The target is a flavodoxin-like domain-containing protein from Anaerolineae.

Target sequence: MNVLVGYASAHGSTAEIAEFIGKELAKRDFNVTVSNVADVQSLDGYDAFVLGSAIHAQMWLTEMSQFLERFRGKLTNMPVAFFITCIRVLEPDGYEHSLHEYVNHRILKQFHLKELTAFAGRLEMDAVDWNERWTLAARYDGAEPPGNYNQDFRNWQTIQAWSQKVADKFLFV

Starting minibinder sequence: MPRKLTDDELIAEILAIIRRRSGEHGVDPDVVEELLDAVATAFSEKGGSSVFRVMADSPPQIDDDDLMRELHDEILALWRANR

In silico complex, binder last:
């Protein structure tokens, strides 16, 4: 089974998650291509898709929206697993909030969506958007975050478990 | 800052900052009133830092980067000066 792991990433955290997912699927004997969605020119030869986007301004990245629109006709006939990355998932009710508010469900319901989840990413303080800055303010009760702070919130065990669930869902076509 | 604000004074100033800056940026008044109500309610029910989660979850109509920067900088400066 040929799988495209397509990502939209601002600063590399989501791309690294996509690469990791690709390696986990390859352990399950899938033929995996990992690519930035902006670089994908054709879906020919793929049987299933894992698509993931960083969240900026409460929405997935523009290049993910453009990819989904460009390839809608083919994607709606094929298995898709979707993930988002944002630090909001670290807060109370944050996982459910992220999936409810940051995902365009009108668009995703058009697909054969096998899995949908949200992961925390790596924090780069010079690259955070203003929604992320407010989330940090809430996390630290209005205090400054720790100094020159870049922190990796990724839980690779959780990402691995999700990758295996996706693999099972893709085999159970 | 010469004198620390009381909690009542602090929330009043936070609401004033939100109203003023949102107005300057042309945000829909109904959206601004919804945000002000959510902020005031969170402060009353859960305490001051709950305001920041309301701001993090604010509607997309007010996620203008300049507005959000101005709100963040002014509100947190005020907060830190009074905590």
């Amino acid at each position: 089974m040929n799988v495209l792991v397509g990502y939209a990433s601002a600063h590399g955290s989501t791309a690294e998650i996509a690469e990791f997912i690709g390696k986990e699927l390859a352990k399950r004997d899938f033929n995996v291509t990992v690519s930035n969605v902006a670089d994908v020119q054709s879906l020919d030869g793929y049987d299933a898709f894992v698509l993931g986007s960083a969240i900026h301004a409460q929405m997935w990245l523009t290049e993910m929206s453009q990819f989904l629109e460009r390839f809608r006709g083919k994607l709606t006939n094929m298995p898709v697993a979707f993930f988002i990355t944002c630090i909001r998932v670290l807060e109370p009710d944050g996982y459910e909030h992220s999936l409810h508010e940051y995902v365009n469900h009108r668009i995703l319901k058009q697909f054969h969506l096998k899995e949908l989840t949200a992961f925390a990413g790596r924090l780069e303080m010079d690259a955070v958007d203003w929604n992320e800055r407010w989330t940090l303010a809430a996390r630290y009760d209005g205090a400054e975050p720790p100094g020159n702070y870049n922190q990796d919130f990724r839980n690779w065990q959780t990402i691995q478990a999700w990758s295996q669930k996706v693999a099972d869902k893709f085999l159970f076509v | 800052m010469p004198r620390k604000l009381t909690d009542d004074e602090l929330i009043a100033e936070i609401l004033a900052i939100i109203r003023r800056r949102s107005g300057e940026h042309g945000v829909d008044p109904d959206v601004v009133e919804e945000l002000l109500d959510a902020v005031a309610t969170a402060f009353s029910e859960k305490g001051g830092s709950s305001v920041f989660r309301v701001m993090a979850d604010s509607p997309p109509q007010i996620d203008d980067d300049d507005l959000m920067r101005e709100l963040h900088d002014e509100i947190l400066a005020l907060w830190r000066a009074n905590r």

All structures and outcomes below are unverified predictions, computed rather than measured.

## Position 65

Should Asp65 to Ile go into the affinity-maturation round? No; it is predicted to undermine binding. The binder's Asp65, in helix 4, rests against the target's Trp130. Isoleucine might seem a natural partner for an aromatic ring, but the mutant has no reliable pose, and the old contact does not explain why. The starting design remains the running best.

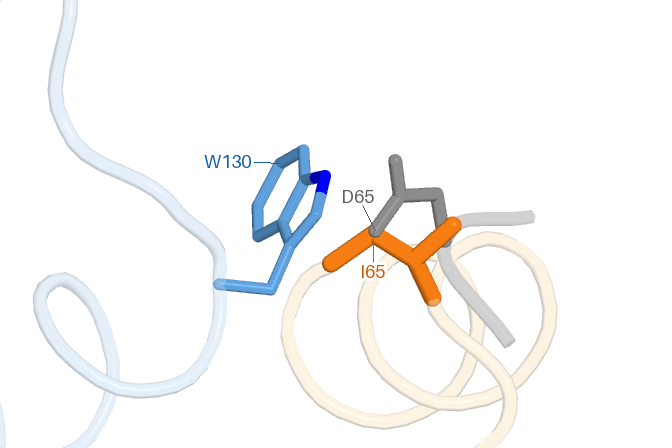
Asp65 to Ile by the target's Trp130, overlaid on the earlier pose, with the old side chain gray, the new one orange and target residues blue. Here and below, any dashes link polar atoms that lie close in one sampled model; the discussion ignores those that don't recur across predictions.

## Position 80

True or false: Arg80 to Leu weakens binding. True, according to the prediction. In helix 4, Arg80 forms a salt bridge with the target's Glu144 and a hydrogen bond to its Gly142 backbone. Leucine can make neither, which probably explains why the mutant cannot be placed confidently.

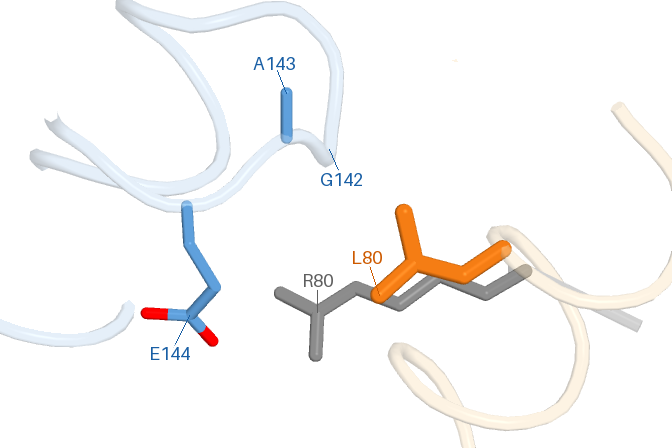
Arg80 to Leu beside the target's Gly142, Ala143 and Glu144.

## Position 52

Is Phe52 to His a gain-of-affinity mutation? No, predicted affinity falls sharply. From helix 3, Phe52 lies against the target's Trp134, Ala137, Ala138, Asp141 and Gly142. Histidine's smaller, more polar ring probably suits this largely nonpolar patch poorly, and no dependable pose emerges.

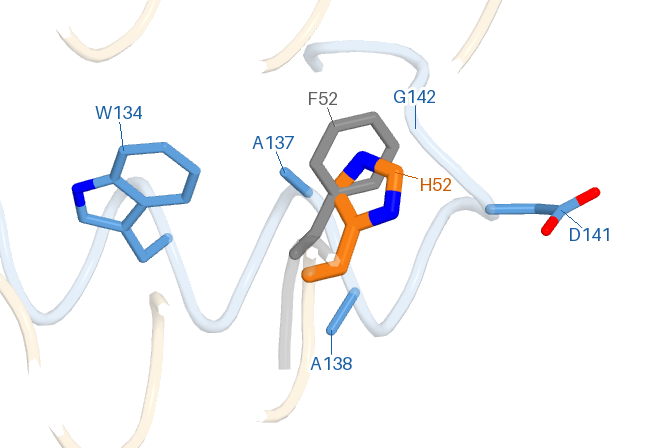
Phe52 to His among the target's Trp134, Ala137, Ala138, Asp141 and Gly142.

## Positions 52 and 72

Would Phe52 to Ile with His72 to Lys compromise the binder's hold? Yes, the modelled hold is far weaker. His72, in helix 4, touches the target's Trp130, Arg133 and Trp134. The mutant gives up two rings and may bring a positive charge near Arg133. Its pose is uncertain, and neither mutation can be blamed individually.

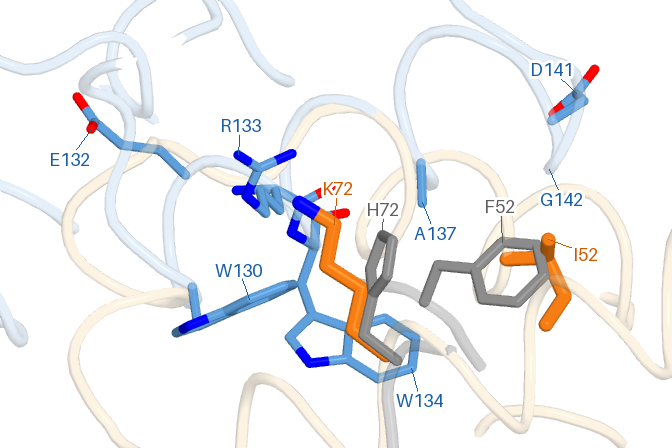
Phe52 to Ile and His72 to Lys, overlaid on the earlier pose near the target's Trp130, Arg133, Trp134 and Ala137.

## Positions 52 and 75

Does Phe52 to Met with Ile75 to Leu push affinity up or down? Down, and steeply, in the prediction. Both original residues touch the target's Trp134, Ile75 from helix 4. The replacements are still hydrophobic, yet give no trustworthy pose. Shape may therefore matter as well as greasiness, though the two effects cannot be separated.

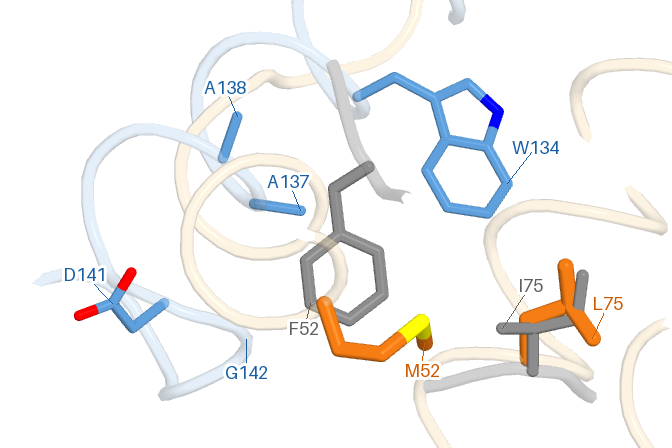
Phe52 to Met and Ile75 to Leu, overlaid on the earlier pose near the target's Trp134, Ala137 and Ala138.

## Position 69

Would the Arg69 to Lys mutant outcompete the running best? Plausibly not; they are predicted to be evenly matched. Either side chain reaches from helix 4 to the target's Trp130, so arginine's particular head group seems dispensable. The running best keeps Arg69.

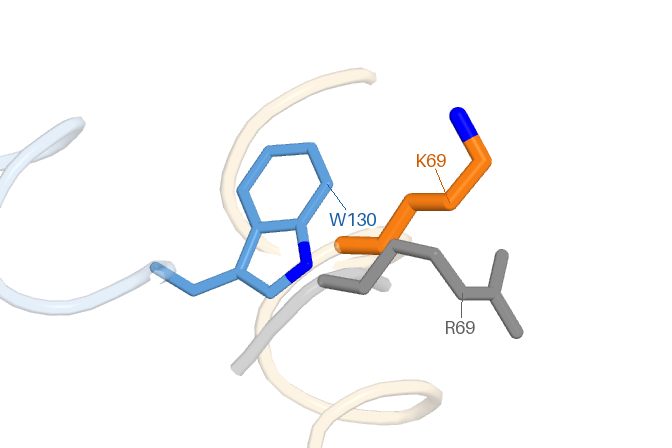
Arg69 to Lys beside the target's Trp130.

## Position 57

Does Asp57 to Glu belong in the affinity-maturation round? No; it is expected to undermine binding badly. Asp57, in helix 3, makes a salt bridge with the target's Arg88 and a hydrogen bond with its His97. Glutamate keeps the charge, but its extra carbon may put that charge out of position. The mutant finds no convincing pose.

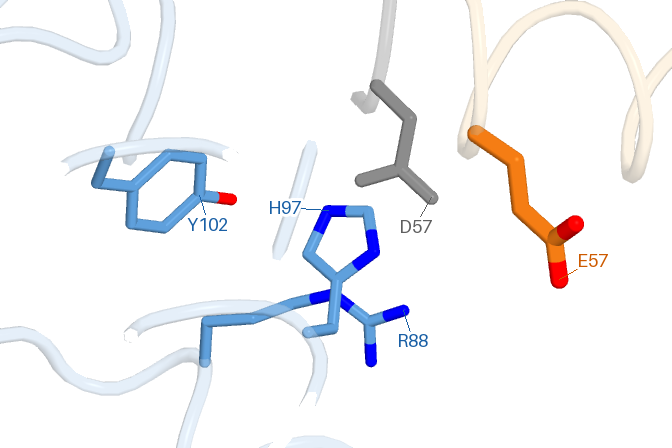
Asp57 to Glu near the target's Arg88, His97 and Tyr102.

## Positions 55 and 79

True or false: Met55 to Ile with Trp79 to His makes a weaker binder. True, it is predicted to be much weaker. Met55, in helix 3, leans on the target's Trp134. Trp79, in helix 4, covers the target's Gly142 and hydrogen-bonds to its Asp141 backbone. Either shorter replacement might fall short of its partners, but the pose is too uncertain to tell.

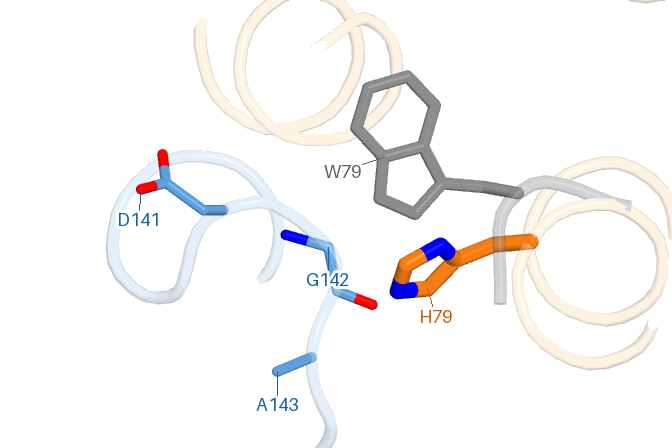
Trp79 to His, overlaid on the earlier pose near the target's Asp141, Gly142 and Ala143.

## Position 75

Is Ile75 to Gly a gain-of-affinity mutation? No, it greatly reduces computed affinity, leaving no reliable pose. Glycine removes the side chain that meets the target's Trp134, and its flexibility may also loosen the binder's helix 4.

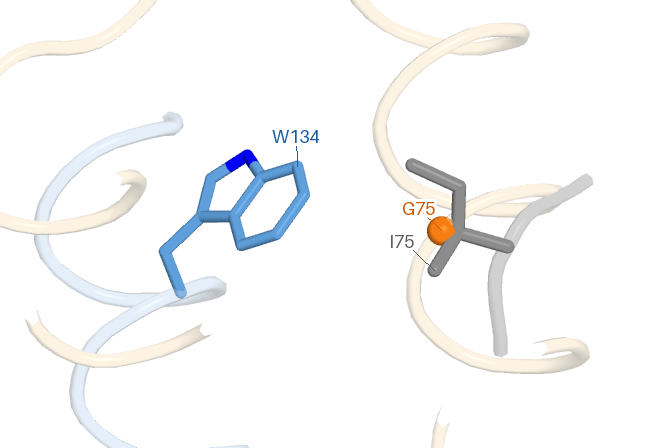
Ile75 to Gly beside the target's Trp134.

## Positions 56 and 57

Would Ala56 to Glu with Asp57 to Glu compromise the hold on the target? Yes, severely, the prediction suggests. Ala56, in helix 3, sits against the target's Trp134 and Thr135, and its backbone hydrogen-bonds to Asn131. A charge there could be costly to bury. However, Asp57 to Glu alone already loses a dependable pose, as this mutant does, so the effect of Glu56 is unknown.

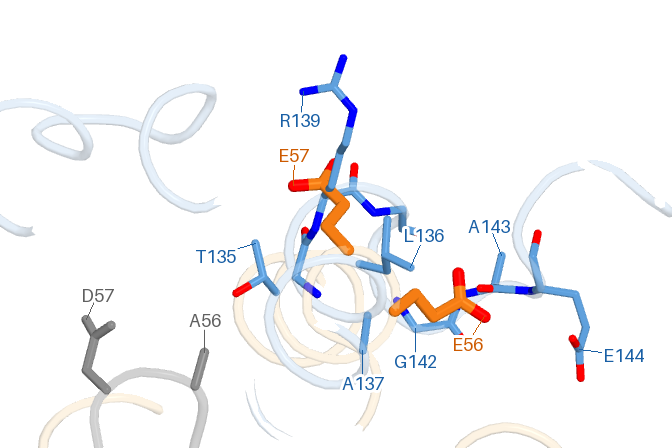
Ala56 to Glu and Asp57 to Glu, overlaid on the earlier pose, with target residues including Thr135, Ala138 and Arg139.

## Position 57 revisited

Which way does Asp57 to Leu push affinity? Down, by prediction, though less steeply than glutamate does. Leucine cannot form the polar bonds to the target's Arg88 and His97. With no clear pose, it apparently offers too little packing in exchange.

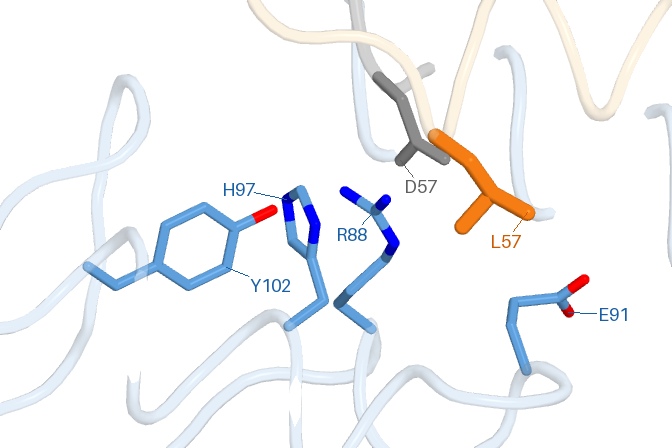
Asp57 to Leu near the target's Arg88, Glu91, His97 and Tyr102.

## Positions 57 and 69

Would a mutant with Asp57 to Phe and Arg69 to His outcompete the running best? Plausibly not; their predicted binding is about equal. Phe57 gives up the salt bridge and hydrogen bond but lies against the target's Arg88, Glu91, Thr135 and Ala138. His69 keeps contact with the target's Trp130, reaches Asp129 and hydrogen-bonds to Arg133. These gains may offset the losses, so Asp57 is not indispensable, at least in this pairing. Neither mutation is carried forward.

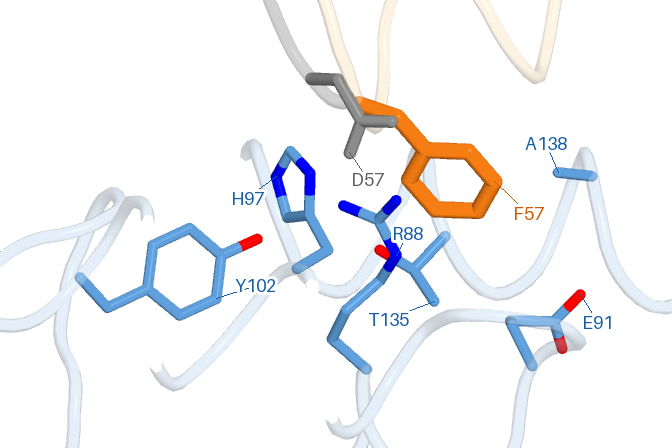
Asp57 to Phe near the target's Arg88, Glu91, His97, Thr135 and Ala138.

## Position 73

Should Asp73 to Phe go into the affinity-maturation round? No; modelled binding suffers. Asp73, in helix 4, only grazes the target's Trp130. So faint a contact does not account for the decline, and the mutant's pose is too doubtful to offer a clue.

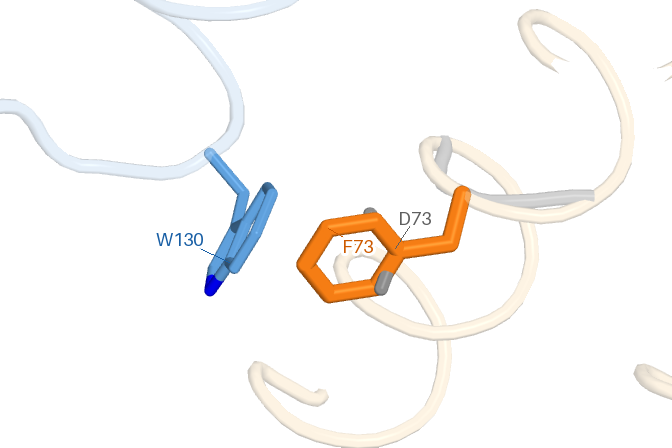
Asp73 to Phe, overlaid on the earlier pose near the target's Trp130.

## Positions 56 and 72

True or false: Ala56 to Met with His72 to Thr makes a weaker binder. False, it is predicted to bind more strongly, and it becomes the running best. Met56 keeps contact with the target's Trp134 and reaches Arg88 and Ala138, leaving Asn131 and Thr135. Thr72 retains histidine's neighbours and adds a hydrogen bond to Trp134.

The pose also shifts. The binder's Asp73 gains a salt bridge with the target's Arg133, which Leu76 now touches too, while Ser49 leaves the target's Asp141 and Phe52 leaves its Trp134. Methionine's reach and threonine's compact hydroxyl-bearing side chain may both help, but neither can be credited alone.

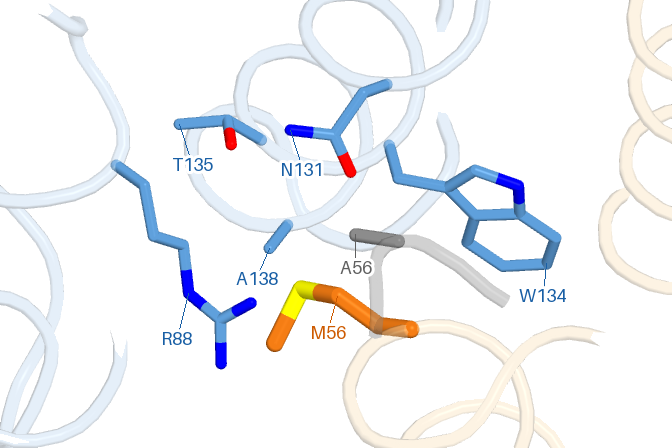
Ala56 to Met among the target's Arg88, Asn131, Trp134, Thr135 and Ala138.

## Position 61

Is Gln61 to Leu, added to Met56 and Thr72, a gain-of-affinity mutation? Yes, predicted affinity improves greatly, and the mutation is kept. The binder's Gln61, in a loop, only brushes the target's Gln58, and leucine has no consistent target contact. Elsewhere, Ser49 regains the target's Asp141 and Phe52 regains its Trp134, while a few contacts lapse, including that of Met56 with the target's Ala138. The benefit looks indirect, perhaps arising from a better-settled loop.

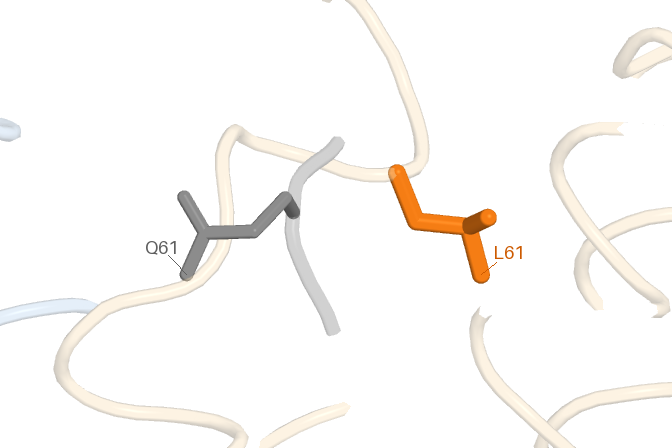
Gln61 to Leu, with the old binder overlaid on the new pose and no target residue near enough to draw.

## What the target wants

The overall best design carries Ala56 to Met, Gln61 to Leu and His72 to Thr. It has a confidently modelled interface and is predicted to bind far better than the starting design.

Final sequence: MPRKLTDDELIAEILAIIRRRSGEHGVDPDVVEELLDAVATAFSEKGGSSVFRVMMDSPPLIDDDDLMRELTDEILALWRANR

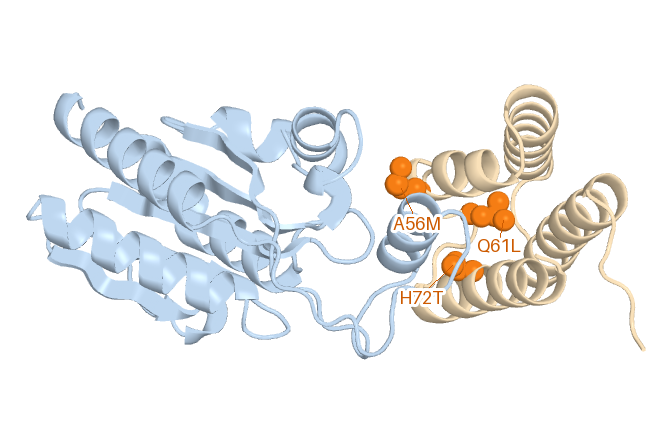
The final complex, with the target pale blue, the binder pale orange and the mutated side chains as orange spheres.

The predictions favor a hydrophobic cradle for the target's Trp134, formed by the binder's Phe52, Met55, Met56, Ile75 and Leu76, with Thr72 supplying a hydrogen bond. Met56 and Thr72 are supported only as a pair. Leucine is favored at position 61, despite having no lasting contact with the target.

Around this core, they favor matched charges: the binder's Asp57 with the target's Arg88, Arg53 with Glu91, Asp73 with Arg133, and Arg80 with Glu144. The binder's Asp65 hydrogen-bonds to the target's His56 and Trp130, Ser49 bonds to its Asp141, and Trp79 covers its Gly142. Position 69 tolerates lysine.

The predictions argue against replacing the binder's Phe52, removing the Ile75 side chain, or changing Met55 and Trp79 together to Ile and His. They also discourage the hydrophobic swaps tried at 65, 73 and 80. At position 57, avoid glutamate and leucine; phenylalanine, tried only alongside His69, merely breaks even.